# A minibinder against a Cytophagales stress protein

A tryptophan on a loop was the landmark of this site on a stress protein from Cytophagales, alongside several strand residues and a helical surface of mixed polar and nonpolar character.

Target: MSNPRRRFMPRMGATLVAAAAVADVNGQTTKRGKLIHHVFFWLANPNAQEDRAQLLEGLRSLGKIKTLRDFRIGIPAATEARDVIDSSYSFSLFTVFDDIAGHDAYQVDPVHTHFVDTYKHLWKKVTVYDVNDIG

Starting minibinder: MTLVEELRASDDDHEMVLRLFRNGDAPEDRRYTLEMTLRDRDGETRRYAKRGPEDIIRAFFELLRRRSGGDLEQVEIIWHL

Modelled complex:
Amino acid sequence: MSNPRRRFMPRMGATLVAAAAVADVNGQTTKRGKLIHHVFFWLANPNAQEDRAQLLEGLRSLGKIKTLRDFRIGIPAATEARDVIDSSYSFSLFTVFDDIAGHDAYQVDPVHTHFVDTYKHLWKKVTVYDVNDIG
Amino acid sequence: MTLVEELRASDDDHEMVLRLFRNGDAPEDRRYTLEMTLRDRDGETRRYAKRGPEDIIRAFFELLRRRSGGDLEQVEIIWHL
């Protein structure tokens, strides 16, 4: 049986919740890199403004989930067209959590579950980048 | 590590296996593992795993179980979402 090391072992495997906080103690002392959960959504019908408005409404509803430390919704910026820029997505959802546990709690939160059930018919593609913030 | 529960599902394009494991020797915050194996129509296998405390991992298992009778591509997206 395989152990999901990539998901449940932080890249800083020597850095433990206990080691960062265990340095002693107060639960406040050591800053740790956050987990950035950055999600890009492509609408199935990107020119349907009602679909766009509904997905945006759904995305905004996620903002009340208590483990979020930062929460931003975006659209492709009107920067220069360059080969390295992917501006084909409809929405960017940028979220930050203290750690994997915070993201896991977000993922099973009833608000998140309701979002998925209500709005999943609106998208055709989703891409997720989970990022350890290393400063 | 002990297999607690297994769920198998399929649609026209994919076969999925969910396996829930408990490791009694692990600390409480890493005591449960949920593993998903997804095999597509080309025979390619993708494997994902999530480890955590019982309440979170069981909630995630139930979330995927409820959706296992539908489109398995959506189940894979939900795993990551």

All structures and binding outcomes came from computer prediction, not from bench measurements.

Initially, the binder's first helix lay along the target from Asp104 to Asp117, its second helix met target Gln107, Val116 and Val126, and its last residue reached the tryptophan, Trp123. Each round altered the best design so far, the template.

## 1. Lys50Phe

Binder Lys50, on strand 4, formed a salt bridge with target Asp104 and a hydrogen bond to Gln107. Phenylalanine there was predicted to diminish binding sharply. No reliable pose emerged, probably because the ring could replace neither polar interaction.

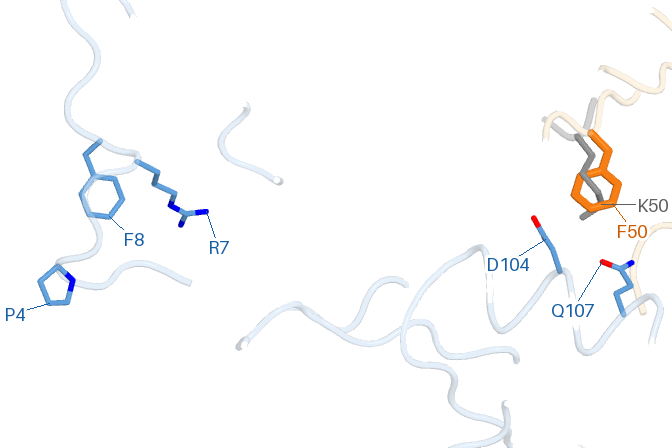
Lys50Phe near target Asp104 and Gln107, with the old side chain gray, the new one orange and target residues blue. The close-ups each come from a single predicted structure, whose polar contacts are dashed; the text counts only contacts that most of the models share.

## 2. Glu35Pro

Proline replaced binder Glu35, a strand 3 residue without lasting target contacts. The variant underperformed in silico. Proline made no stable contact either, but the pose moved; lacking an amide hydrogen, it may have disturbed the strand.

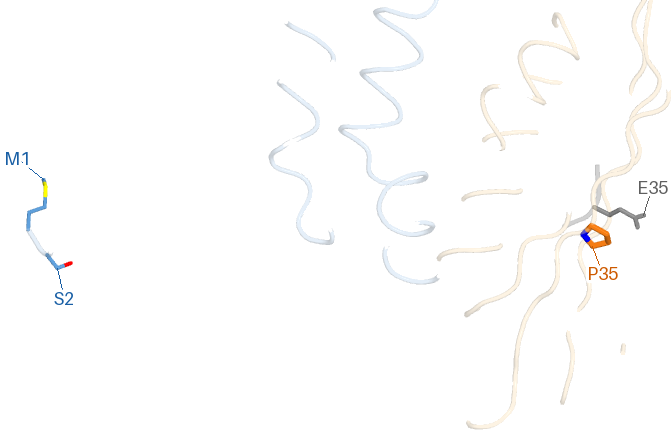
Glu35Pro with target Met1 and Ser2.

## 3. Ala59Arg and Leu81Glu

Binder Ala59, on helix 1, rested against target Val108. The terminal Leu81 nestled against target Phe41, His112 and Trp123, with a backbone hydrogen bond to His37. The double variant was expected to be a much weaker binder and could not be placed with confidence. Charge on nonpolar surfaces was a plausible cause, though neither change could be blamed alone.

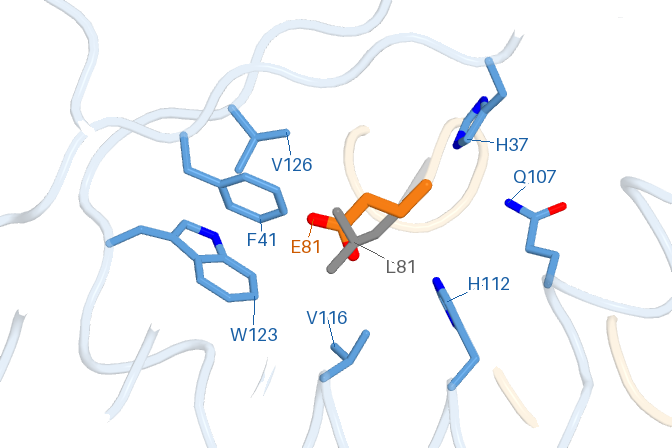
Leu81Glu with target Phe41, His112 and Trp123.

## 4. Trp79Ser

On binder helix 2, Trp79 hydrogen-bonded through its backbone to target Gln107. Serine left predicted binding about the same and was not kept. It only grazed Gln107, and the binder shifted, gaining helix 1 contacts that may have offset losses elsewhere.

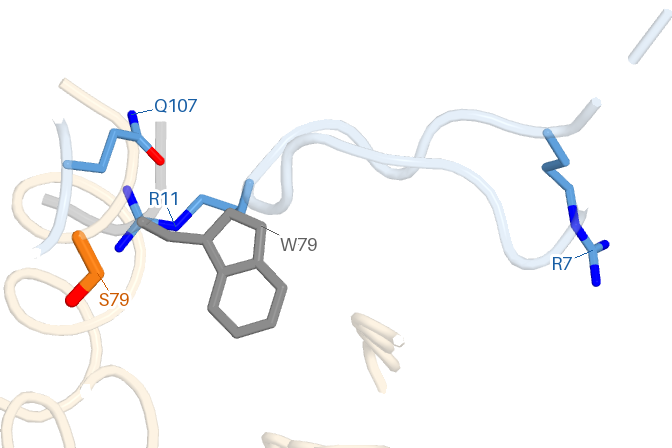
Trp79Ser with target Arg7, Arg11 and Gln107.

## 5. Glu35Thr and Arg67Met

Binder Glu35 had no regular partner on the target, while Arg67, on helix 1, paired with target Asp117. Together the changes were predicted to boost binding greatly, and both entered the template.

Met67 lay against target Val116, Asp117 and Lys120. In the shifted pose, binder Arg66 took over the salt bridge and binder Leu63 reached target Thr113. Methionine may have suited the nonpolar parts of that patch, and threonine, still off the interface, may have steadied its strand, but their contributions could not be separated.

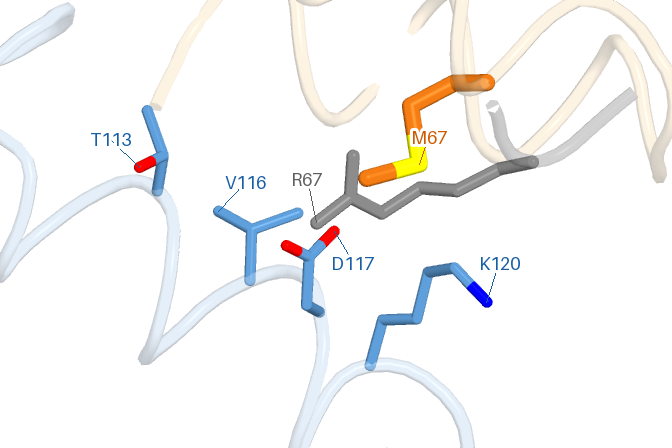
Arg67Met with target Val116, Asp117 and Lys120.

## 6. Leu63Phe

Binder Leu63, on helix 1, now touched target Thr113. With phenylalanine, the design underperformed badly in silico. The ring reached target Val116 as well, but the binder moved and its Lys50 lost the hydrogen bond to target Gln107. The added packing apparently did not pay for the rearrangement.

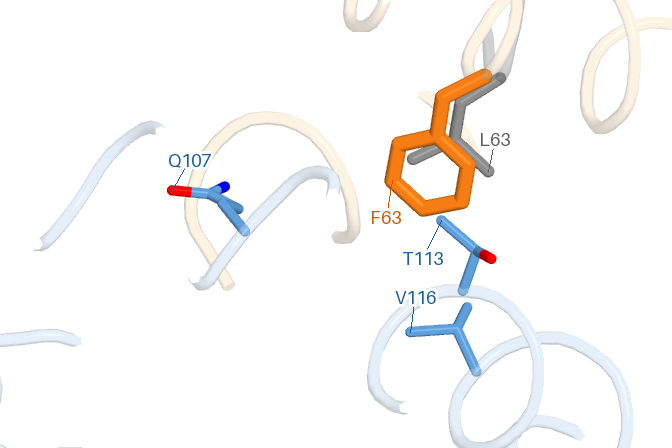
Leu63Phe with target Gln107, Thr113 and Val116.

## 7. Ile78Phe

Phenylalanine replaced Ile78 of binder helix 2, which leaned on target Val116. This variant was expected to be a stronger binder and became the template. Phe78 kept that contact, added target His112 and made a backbone hydrogen bond to Gln107, while the backbone of binder Leu81 gained one to target His103. The broader ring seemed to fill this surface better.

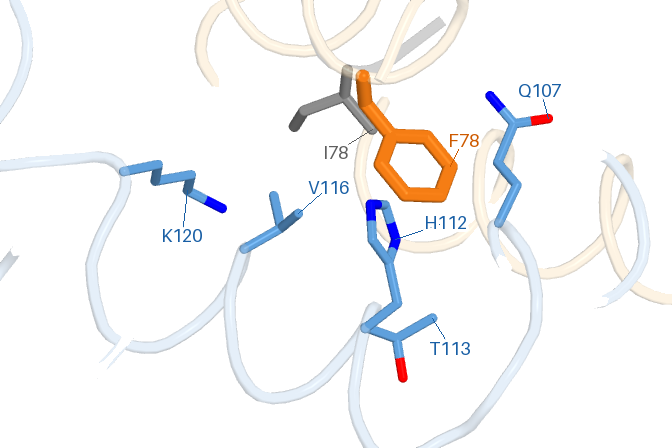
Ile78Phe with target Gln107, His112 and Val116.

## 8. Lys50Met and Leu81Asp

Binder Lys50 still held target Asp104 and Gln107, and Leu81 lay against target Phe41 and Trp123, its backbone bonded to His37 and His103. Changing both was predicted to diminish binding severely, leaving no trustworthy pose. Methionine removed a charge from a polar site and aspartate brought one to an aromatic site; either could have been responsible.

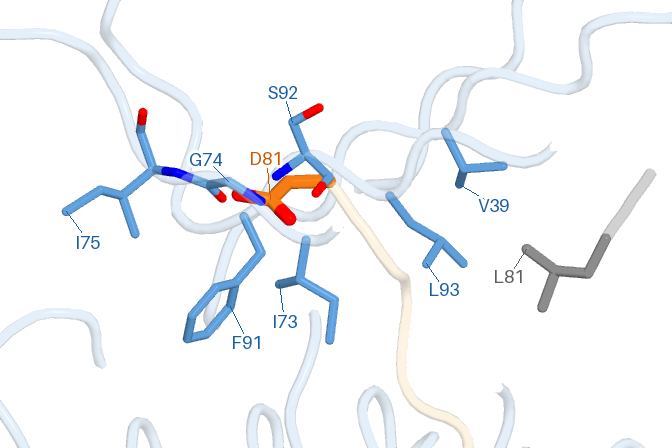
Leu81Asp, with the variant laid onto the earlier design's pose and target Val39, Ile73, Phe91 and Leu93 drawn.

## 9. Leu63Tyr

Binder Leu63, by now contacting target Val108 and Thr113, became tyrosine. The variant outperformed the template in silico and replaced it.

Tyr63 sat against target Thr113 and Asp117, hydrogen-bonding to the former's backbone and to the aspartate. Its hydroxyl probably explained the contrast with phenylalanine in round 6, although the binder had also acquired Phe78 in between.

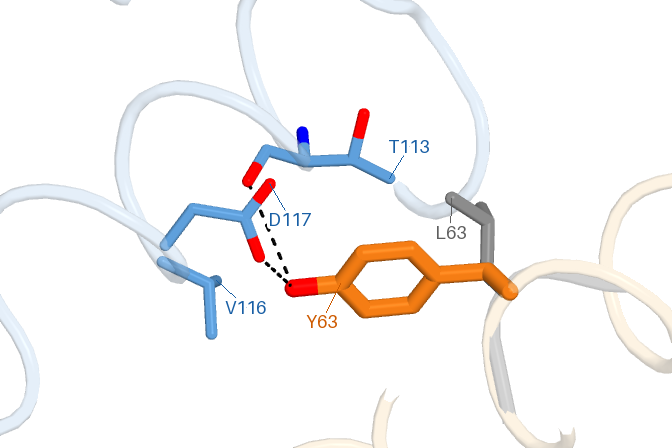
Leu63Tyr with target Thr113, Val116 and Asp117, the old binder laid onto the new pose.

## 10. Leu81Phe

Binder Leu81 occupied the cluster of target Phe41, His112 and Trp123. Phenylalanine was expected to make a weaker binder. The ring additionally reached target Val116 and Val126, but the backbone traded its bonds to His37 and His103 for one to His112, suggesting that the bulk displaced the terminus.

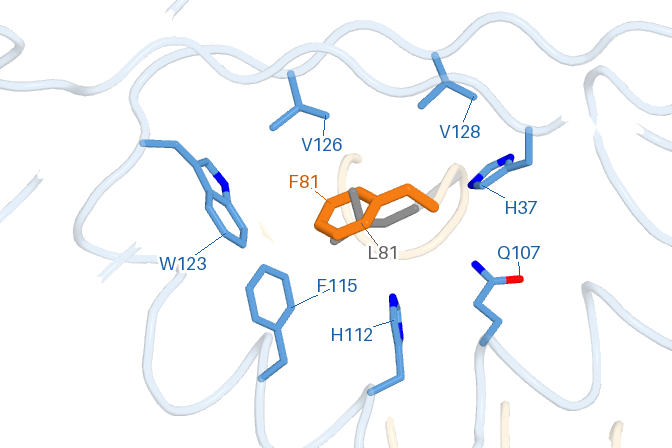
Leu81Phe with target His37, His112, Trp123 and Val126.

## 11. Ile56Ala

On binder helix 1, Ile56 covered target Asp104, Ala105 and Val108. Trimming it to alanine was predicted to diminish binding greatly. Only a glancing contact with Val108 survived and the pose shifted, so a methyl group was probably too small to seat this end of the helix.

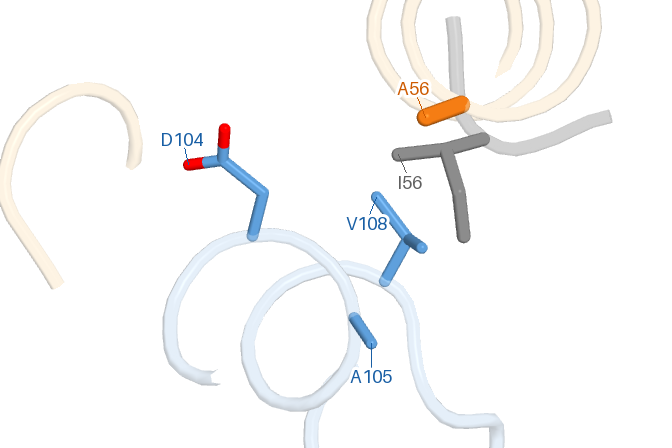
Ile56Ala with target Asp104, Ala105 and Val108.

## 12. Arg46His

Arg46, on binder strand 4, had no persistent target contact. Histidine performed about equally in silico, and the template stayed. It merely brushed target Arg11, apparently too lightly to matter.

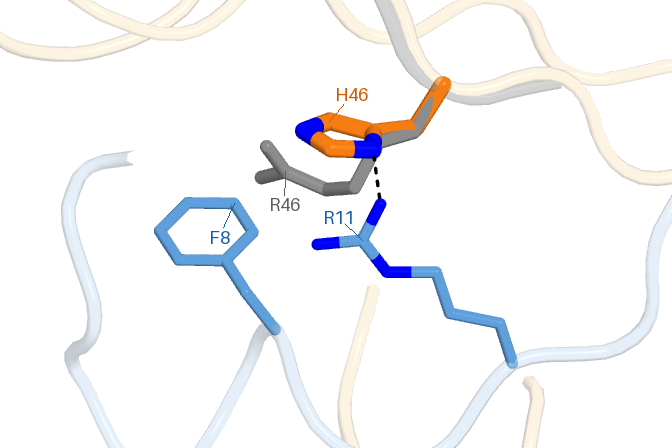
Arg46His with target Phe8 and Arg11, the old binder laid onto the new pose.

## 13. Arg46Ser

The same unengaged binder arginine next became serine. Predicted binding hardly moved, and the change was dropped. Serine found no lasting partner, consistent with a position peripheral to the interface.

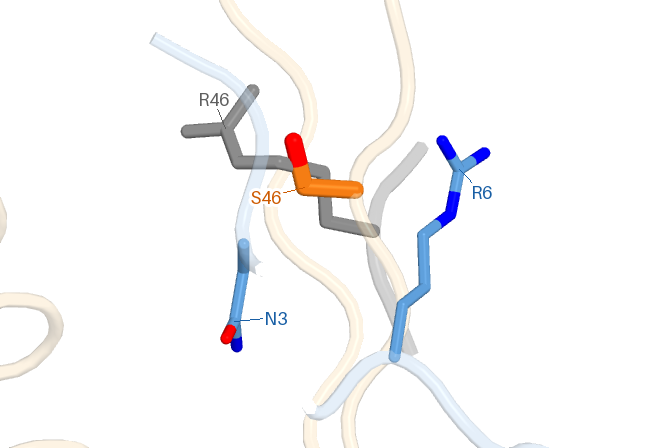
Arg46Ser with target Asn3 and Arg6.

## 14. Asp29Asn

Asp29 lay in a binder loop with no consistent hold on the target. The asparagine variant was expected to bind about as well and was not adopted. It too stayed unengaged, so the charge here seemed unimportant.

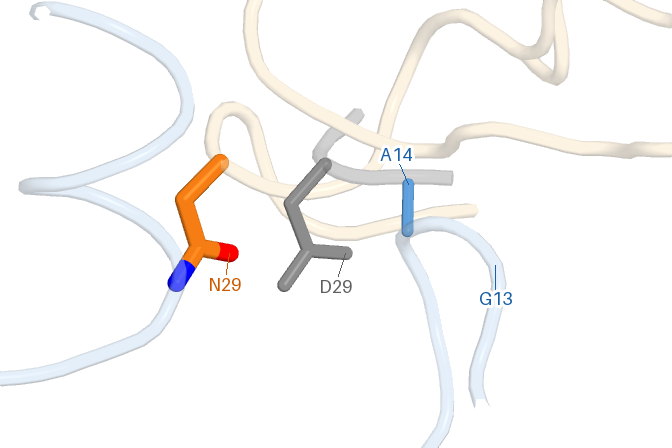
Asp29Asn with target Gly13 and Ala14.

## 15. Leu81Lys

Lysine took the place of binder Leu81 among target Phe41, His112 and Trp123. It underperformed by a wide margin in silico. Lys81 touched target Trp123 and Val126 but lost Phe41, His112 and the backbone bond to His103, while binder Lys50 and Trp79 lost their bonds to target Gln107. With round 10, this suggested a preference for a compact, uncharged side chain.

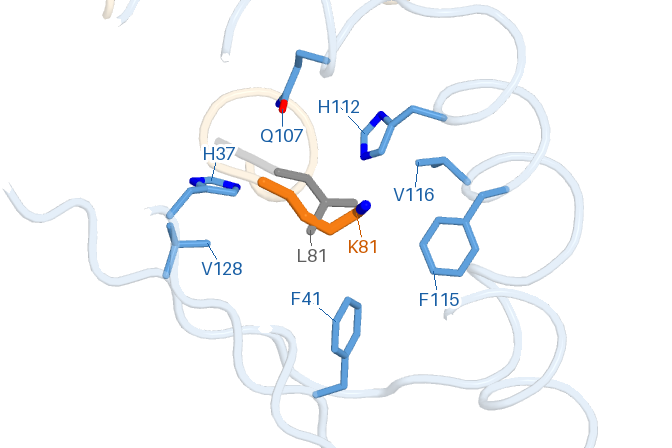
Leu81Lys with target His37, Phe41, Gln107 and His112.

## 16. Phe78His

Binder Phe78 lay across target His112, Thr113 and Val116, its backbone bonded to Gln107. With histidine, the design was expected to be a far weaker binder. Of those contacts only Val116 remained, and binder Tyr63 lost its hydrogen bonds. The smaller, more polar ring probably fitted poorly, and positions 63 and 78 may have depended on each other.

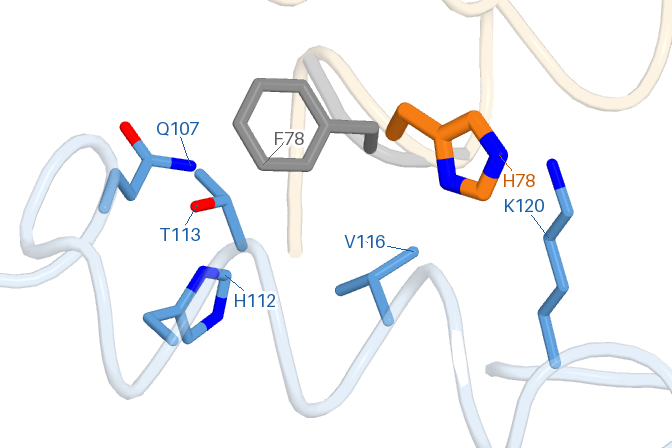
Phe78His with target Gln107, His112, Thr113 and Val116.

## The final design and the target's preferences

The best design came from round 9. It carried Glu35Thr, Leu63Tyr, Arg67Met and Ile78Phe, had a confidently predicted interface and far outperformed the start in silico.

Final sequence: MTLVEELRASDDDHEMVLRLFRNGDAPEDRRYTLTMTLRDRDGETRRYAKRGPEDIIRAFFEYLRRMSGGDLEQVEIFWHL

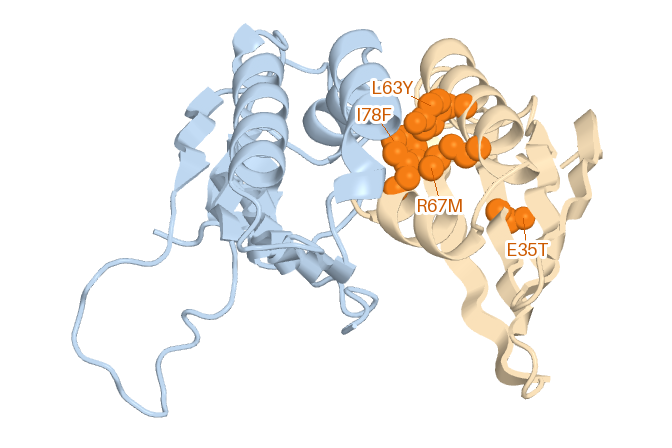
The final complex, with the target pale blue, the binder pale orange and side chains that differ from the start as orange spheres.

The predictions favored well-fitted hydrophobic side chains on the binder: Ile56 over target Ala105 and Val108, Phe78 against target His112 and Val116, and Leu81 beside target Phe41 and Trp123, its backbone free to reach His37 and His103. Around these they favored polar anchors, with Lys50 engaging target Asp104 and Gln107, and Tyr63 engaging target Thr113 and Asp117. Binder Arg66 also paired with that aspartate, while Met67, against target Lys120, was supported only jointly with binder Thr35.

Binder positions 29, 46 and 79 tolerated the changes tried. The predictions argued against removing the charge at 50, shrinking 56, or placing proline at 35, a ring without a hydroxyl at 63, a polar ring at 78, or charge or extra bulk at 81.